The target was a bacterial HPr domain-containing protein.

Target sequence: MKPLEKELTVNNPNGVHGRVASHLARIAGTYDATVHIVYEKTAIDCTAILDVLSMGLVYGTRLKIRIGGRERKKAMAEVEKLFFRRDDP

Starting nanobody (VHH), numbered sequentially along the chain: QVQLVESGGGLVQAGGSLRLSCAASGRTFSLDEMGWFRQAPGKEREFVAAINLSRGRTYYADSVKGRFTISRDNAKNTVYLQMNSLKPEDTAVYYCAAIDLDVVYDYPDVWAYWGQGTQVTVSS

Backbone model:
């Protein structure tokens, strides 16, 4: 089963801070899917909120989201909505 | 809605070992990570170790790598810190802390819950 990959931009002016990171971790844990952020040759499992926060993903950062698993399309749709937001979730 | 209770602290000679426990109770379903911080007299609180409860990913401060091991028992909502090869500079109050995905506030960090602390004293 081939993973989905999509390039997304961080649209939140405060970056991927605690509130955004916690919603991303919830999406990663909700679906039958494995959600990774790929940035600067590093792939981070989004269930690991401390790794996500440590990446320092600021407003305007371009990154890839890689999602595998049976529900990868549903998870990707939720991740896209989260990254498209300009306000805190 | 979540209480954290540490145990296992005490007095030990340098080179010795202690095992700390932190039991979580209350609404624990949305806890993402649990970990340990410590604070020595006159110093800022510093991170020691953490574990992701769903996938088991662990984190350690450089000063404790190779000597301390964090582990979890999700059935008991408990994390453990095995501290080996203890040094006098490990002397501190050790605090358990947790990250809760349901609690999203304008906090400077994500650690929402804190225990009362347990004293660890390492004598030379």
């Amino acid at each position: 089963m081939k993973p989905l990959e999509k390039e997304l931009t961080v649209n939140n002016p405060n970056g991927v801070h605690g509130r955004v990171a916690s919603h991303l971790a919830r999406i990663a844990g909700t679906y039958d899917a494995t959600v990774h952020i790929v940035y600067e040759k590093t792939a981070i499992d989004c269930t690991a909120i401390l790794d996500v926060l440590s990446m320092g993903l600021v407003y305007g950062t371009r990154l890839k989201i890689r999602i595998g698993g049976r529900e990868r399309k549903k998870a990707m749709a939720e991740v896209e909505k989260l990254f498209f937001r300009r306000d805190d979730p | 809605q979540v209480q954290l209770v540490e145990s296992g602290g005490g007095l030990v000679q340098a080179g010795g070992s202690l095992r700390l426990s932190c039991a979580a109770s209350g609404r624990t379903f949305s806890l993402d990570e649990m970990g340990w911080f410590r604070q020595a007299p006159g110093k800022e609180r510093e991170f020691v170790a953490a574990i992701n409860l769903s996938r088991g990913r662990t984190y350690y401060a450089d000063s404790v790598k190779g000597r301390f091991t964090i582990s979890r028992d999700n059935a008991k909502n408990t994390v453990y810190l095995q501290m080996n090869s203890l040094k006098p500079e490990d002397t501190a109050v050790y605090y358990c802390a947790a990250i809760d995905l349901d609690v999203v506030y304008d906090y400077p960090d994500v650690w929402a819950y804190w225990g009362q602390g347990t004293q660890v004293t390492v004598s030379s």

All structures and changes in binding described here were predicted computationally, and none was measured.

In trial 1, the binder edits D32->N in CDR1 and Y105->M in CDR3 were predicted to strengthen binding greatly. D32 had only grazed target T47 and I49, whereas N32 hydrogen-bonded to the T47 backbone and rested against I49. Position 105 remained at the fringe of target R19. The neutral amide probably suited the target's loop better than a carboxylate, although the edits were not separated. This variant became the template, the best design so far and the basis for further edits.

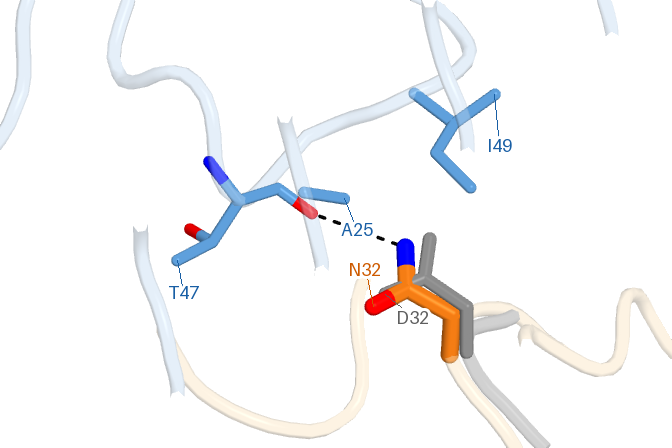
Binder edit D32->N near target A25, T47 and I49, with the old side chain in gray, the new one in orange and target residues in blue. Dashes in these pictures mark polar contacts in a single prediction; some don't hold up in repeat predictions, and the text doesn't count them.

Trial 2 combined R55->Y in CDR2 with L101->P and D102->K in CDR3, and computed binding went down sharply. A hydrogen bond replaced the salt bridge from position 55 to target D45. Proline gave up the leucine's contacts with target S22, R26 and I49, only skimming A25 and R26. K102 lost the salt bridge to target R26, whose like charge may have repelled it. The template was kept.

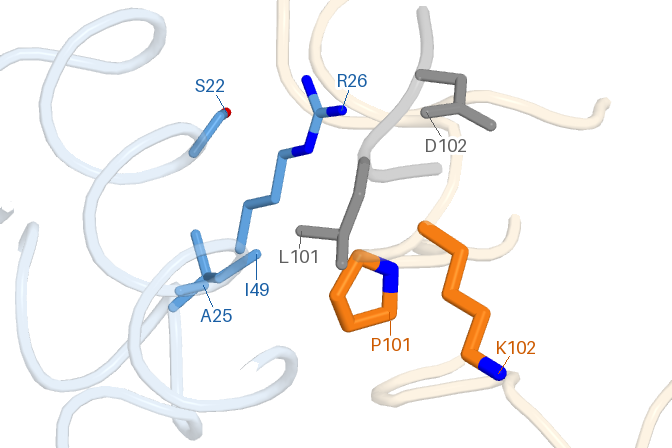
Binder edits L101->P and D102->K near target S22, A25, R26 and I49.

In trial 3, Y59->H in CDR2 and D106->F in CDR3 were predicted to weaken binding greatly. Y59 had lain against target L50 and D51 and hydrogen-bonded to both the backbone and side chain of D51. Histidine retained only the side-chain bond. F106 lost the aspartate's salt bridge to target R19 and found no lasting contact in exchange. Either edit could have contributed.

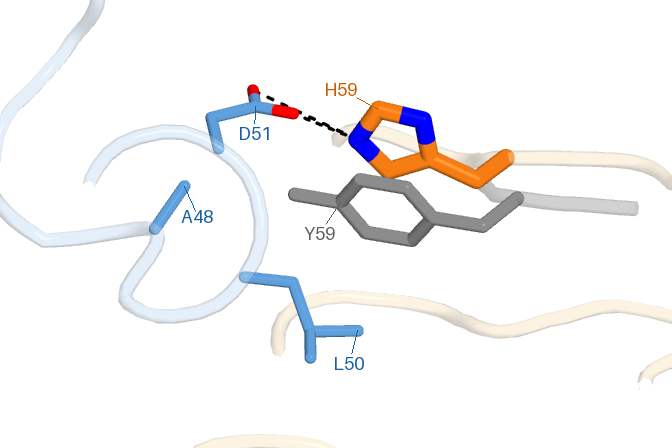
Binder edit Y59->H near target A48, L50 and D51.

With N32->H and D102->G in trial 4, computed binding fell steeply. H32 preserved the hydrogen bond to the target T47 backbone and the contact with I49, and also leaned on T47. G102 could not form the salt bridge to target R26. That loss was the more evident explanation, though a cost from the larger histidine could not be excluded.

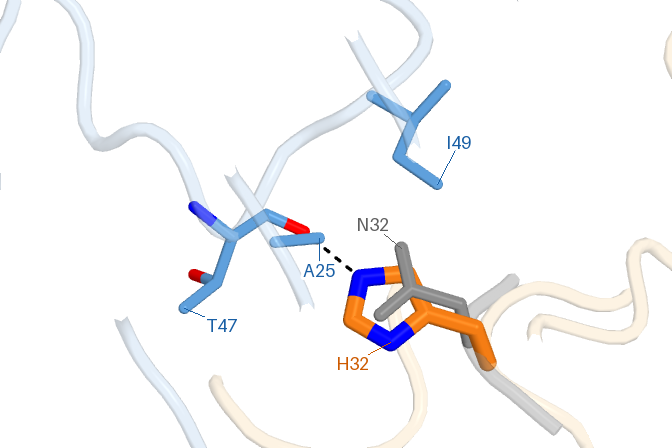
Binder edit N32->H near target A25, T47 and I49.

Trial 5 introduced E33->T in CDR1, R55->I in CDR2 and V104->L in CDR3, and computed binding went up. T33 withdrew from target I49 and L50, losing the glutamate's hydrogen bond to the I49 backbone. I55 lay against target D45 in place of the salt bridge, and L104 maintained the contact with R19. Binder I99 gained contact with target I49, while binder L101 reached A25 and formed a backbone hydrogen bond to R26. Removing a charge beside the hydrophobic I49 and L50 may have helped. All three edits entered the template.

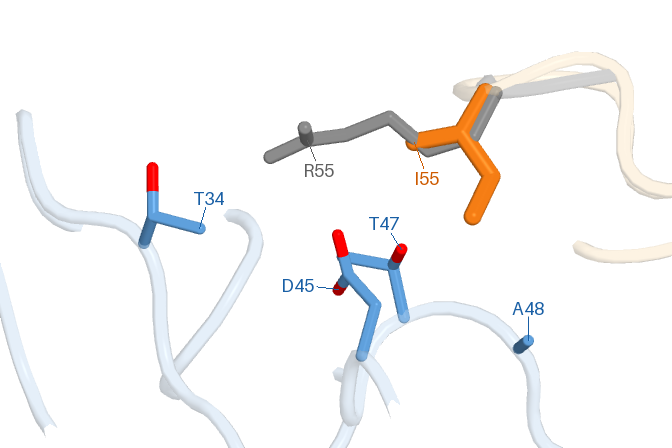
Binder edit R55->I near target T34, D45, T47 and A48.

In trial 6, I55->L together with the CDR3 edits M105->F and Y107->G left computed binding essentially unchanged. L55 extended its contacts from target D45 to T47 and A48, and F105 stayed peripheral. Glycine gave up the tyrosine's contact with target L53, while binder D106 gained a salt bridge to R19. The gains and losses may have cancelled, and the template was retained.

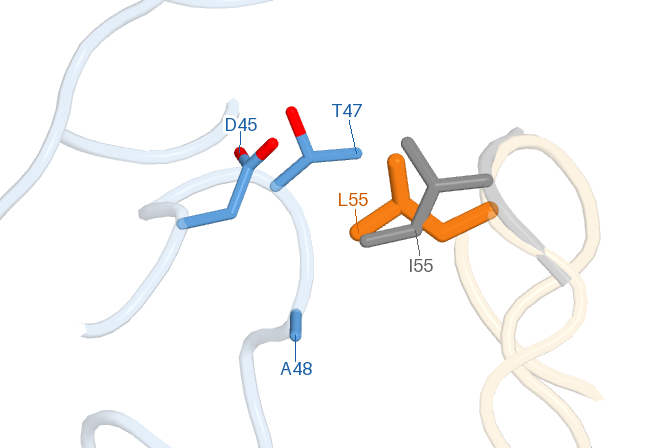
Binder edit I55->L near target D45, T47 and A48.

The edits of trial 7, I55->G and L104->I, were predicted to weaken binding severely. Glycine lost the contact with target D45, and I104 met target I49 instead of R19 as the binder shifted position. The hydrogen bond from binder N52 to the target T47 backbone disappeared, as did the contact between binder W111 and target L50. A side chain at position 55 may have helped seat CDR2, but the altered branching at 104 was also a possible cause.

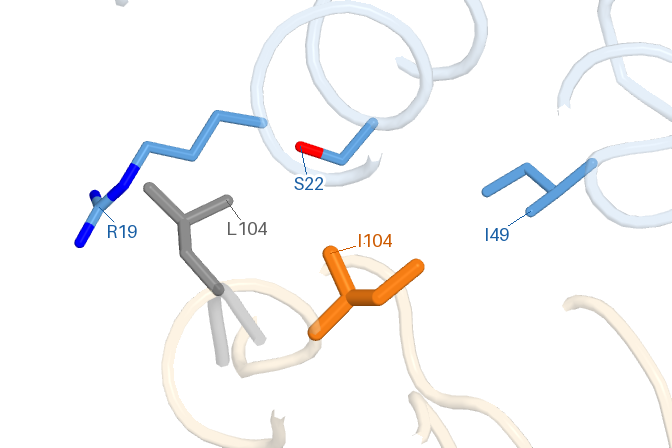
Binder edit L104->I near target R19, S22 and I49.

Trial 8 tested L104->V, M105->F and Y107->G, with little change in computed binding. Valine touched target R19 as leucine had, and F105 only brushed it. G107 again left target L53, and the salt bridge from binder D106 to target R19 reappeared. The shorter side chain at 104 thus seemed adequate in this setting, but the edits were not carried forward.

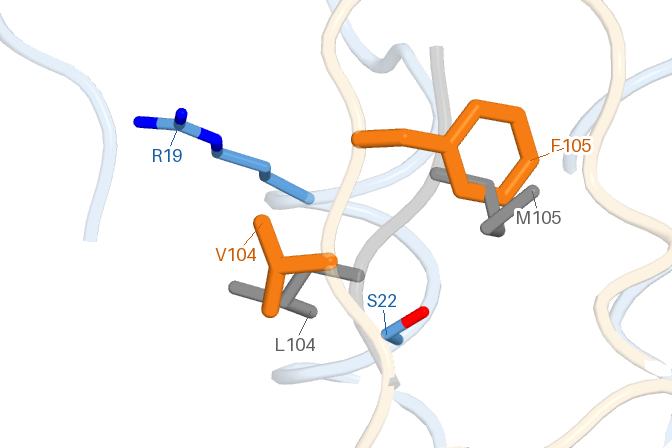
Binder edits L104->V and M105->F near target R19 and S22.

After Y59->H, L104->W and Y107->D in trial 9, computed binding stayed about level. H59 remained against target L50 and D51 without the hydrogen bond, W104 lay on R19, and D107 lost the L53 contact. Binder R57 gained contact with target A48, and binder D106 again paired with R19. The tolerance of histidine here suggested that D106->F had contributed to the decline in trial 3, although the templates differed. The template stood.

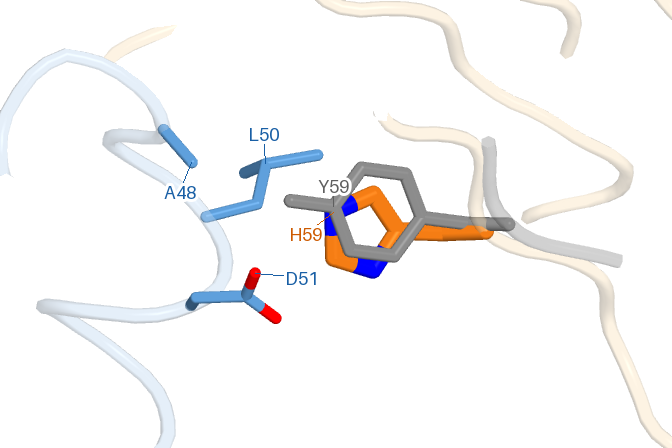
Binder edit Y59->H near target A48, L50 and D51.

In trial 10, S54->G in CDR2 and D106->S in CDR3 were predicted to strengthen binding. Neither old residue had held a consistent contact in the template, and the new ones only grazed target T47 and R19, respectively. Binder R57 gained contact with target A48, and binder L104 moved from R19 to G18 and S22, although binder L101 lost its backbone hydrogen bond to R26. The benefit was probably indirect, with smaller residues letting the loops settle differently. Both edits joined the template.

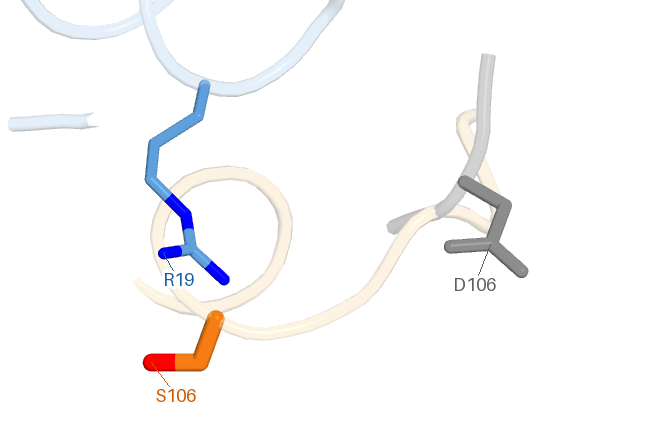
Binder edit D106->S near target R19, with the old binder laid onto the new pose.

Trial 11 paired A50->F in CDR2 with D102->S, and computed binding dropped substantially. Binder F50 made fuller contact with target L50 than alanine had, while position 102 was only marginally in touch with target R26 before and after. Binder M105, which in the template formed a backbone hydrogen bond to target R19 and lay along S22 and H23, lost those interactions. Added bulk or the loss of negative charge may have displaced CDR3.

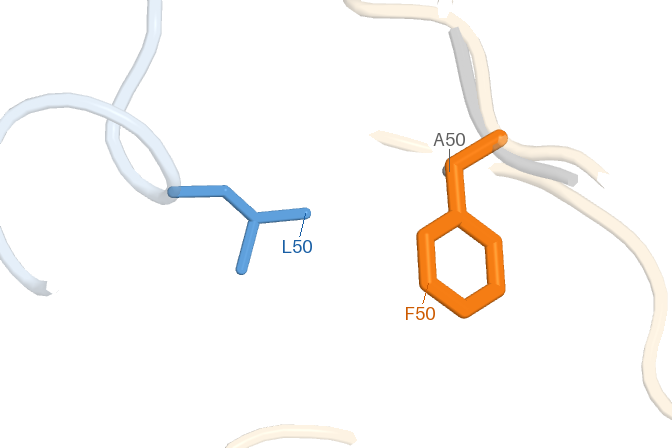
Binder edit A50->F near target L50.

In trial 12, the CDR3 edits I99->V, L101->D and M105->E sent computed binding far down. V99 kept target I49 but no longer reached L50. D101 traded contacts with target S22, A25 and R26 for a backbone hydrogen bond to S22. E105 formed a salt bridge with target R19 but lost the methionine's hold on S22, H23 and R26. Despite its arginines, this helix appeared to favor nonpolar coverage over added charge at these positions.

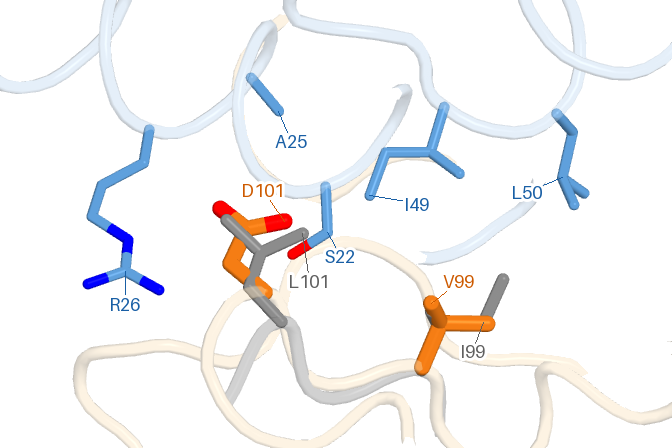
Binder edits L101->D and I99->V near target S22, A25, R26, I49 and L50.

For trial 13, R57->H in CDR2, I99->F and L104->F were predicted to weaken binding considerably. H57 reduced the salt bridge with target D51 to a hydrogen bond and lost contact with A48. F99 touched target I49 but not L50, and F104 touched G18 but not S22. Binder V110 also left target L53. The rigid rings may have fitted less well than the aliphatic side chains, and the lost charge pair could have added to the cost.

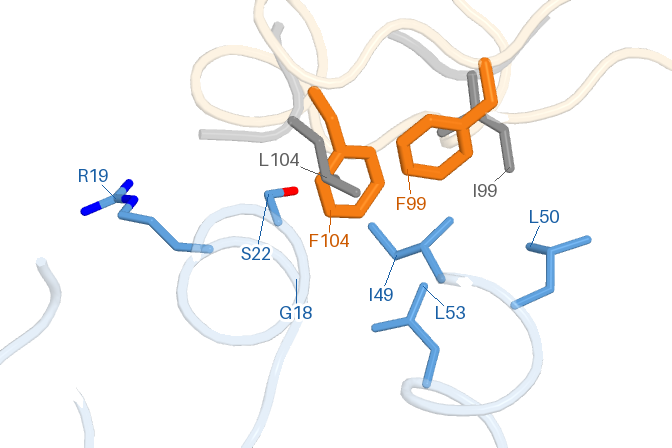
Binder edits L104->F and I99->F near target G18, R19, S22, I49, L50 and L53.

Trial 14 introduced N52->F in CDR2 and L104->T, and computed binding went down by a large margin. F52 still lay against target T47 and A48, but its side chain could not hydrogen-bond to the T47 backbone. The neighboring binder residues I55 and R57 lost contacts with target D45, T47 and A48, suggesting crowding. T104 exchanged the leucine's close fit against target G18 and S22 for a hydrogen bond to S22.

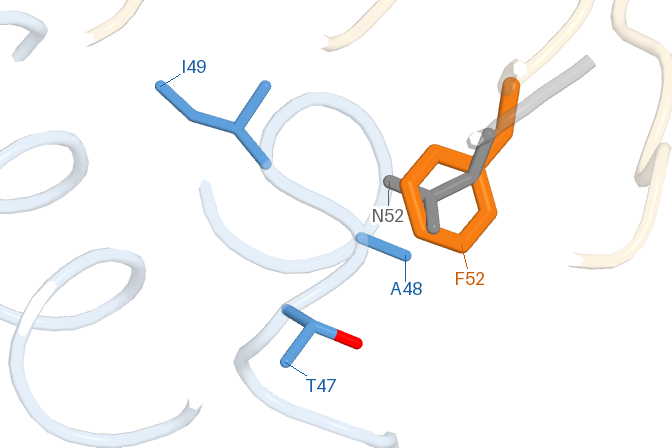
Binder edit N52->F near target T47, A48 and I49.

In trial 15, N52->F with I55->W was predicted to weaken binding. The hydrogen bond to the target T47 backbone was again absent, and binder R57 again left A48. Tryptophan only skirted the target D45 and T47 surface that isoleucine had covered. The repeated decline with F52 suggested that this loop suited a small hydrogen-bonding partner, though the edit was never tested alone.

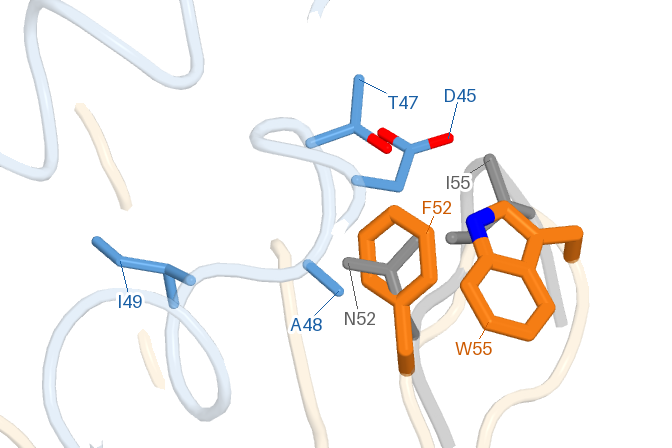
Binder edits N52->F and I55->W near target D45, T47, A48 and I49.

With T33->I and L104->I in trial 16, computed binding declined sharply. I33 gained firmer contact with target L50, but I104 retained only S22 and lost G18. Binder N32 came away from target I49, and binder N52 and I55 sat less closely against T47. The larger residue at 33 may have lifted its neighbors off the target, although I104 had also accompanied a large decline in trial 7.

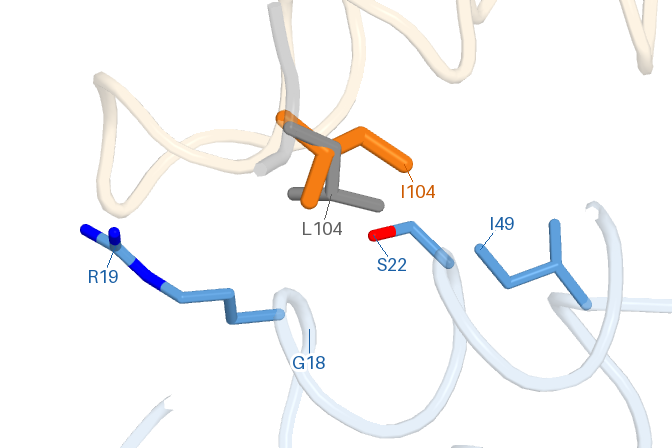
Binder edit L104->I near target G18, R19, S22 and I49.

Trial 17 combined N32->T, G54->F and I55->V, and computed binding went down heavily. In the template, N32 had engaged the target T47 backbone and I49, G54 had grazed T47, and I55 had covered D45 and T47. The variant could not be placed reliably on the target, so its contacts offered no explanation.

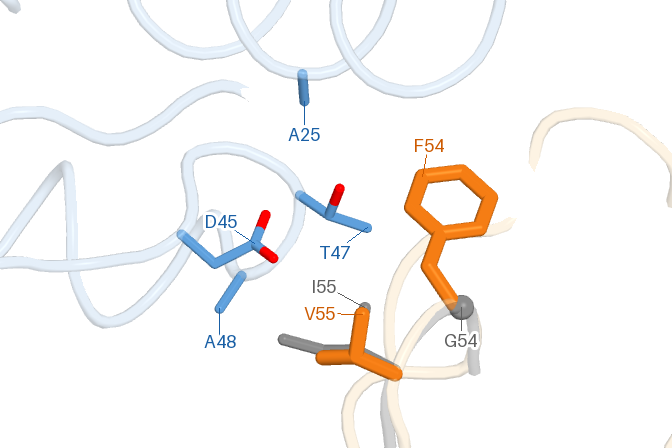
Binder edits I55->V and G54->F near target A25, D45, T47 and A48, with the variant laid onto the earlier design's pose.

The best design overall was the template from trial 10, carrying D32->N, E33->T, S54->G, R55->I, V104->L, Y105->M and D106->S. Its interface was modelled with confidence, and its predicted binding was far stronger than that of the starting nanobody.

Final sequence: QVQLVESGGGLVQAGGSLRLSCAASGRTFSLNTMGWFRQAPGKEREFVAAINLGIGRTYYADSVKGRFTISRDNAKNTVYLQMNSLKPEDTAVYYCAAIDLDVLMSYPDVWAYWGQGTQVTVSS

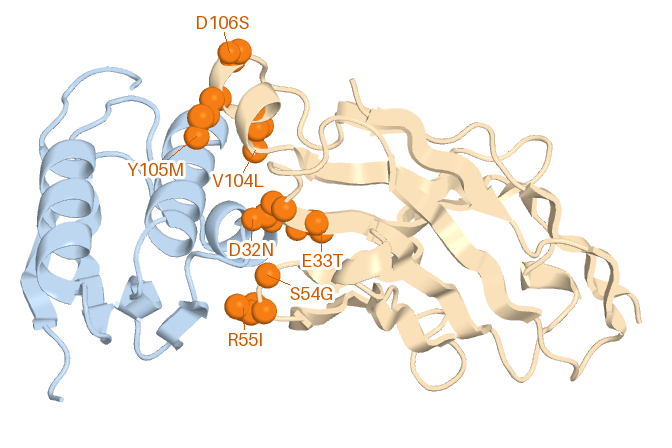
The whole final complex, with the target in pale blue, the binder in pale orange and side chains that differ from the start as orange spheres.

Taken together, and with the caveat that edits were always tested in groups, the predictions favored a binder that engaged two adjoining surfaces. Along target D45 to L53, they favored neutral hydrogen-bonding side chains at binder positions 32 and 52 for the T47 backbone, a medium aliphatic residue at 55, and arginine at 57 opposite D51. Binder Y59, I99, V110 and W111 covered the hydrophobic patch of target I49, L50 and L53. Along the target helix from G18 to R26, the predictions favored flexible nonpolar side chains, namely binder L101, L104 and M105, with aspartate retained at 102 near R26.

Small residues were favored at binder positions 33, 50, 54 and 106. The changes to avoid, judging from the variants with weaker predicted binding, were aromatic bulk at 50, 52, 54, 99 or 106, glycine or tryptophan at 55, isoleucine at 104, proline at 101, and acidic residues at 101 and 105. New salt bridges to target R19 never coincided with a predicted gain, so a close fit appeared to matter more than additional charge pairs.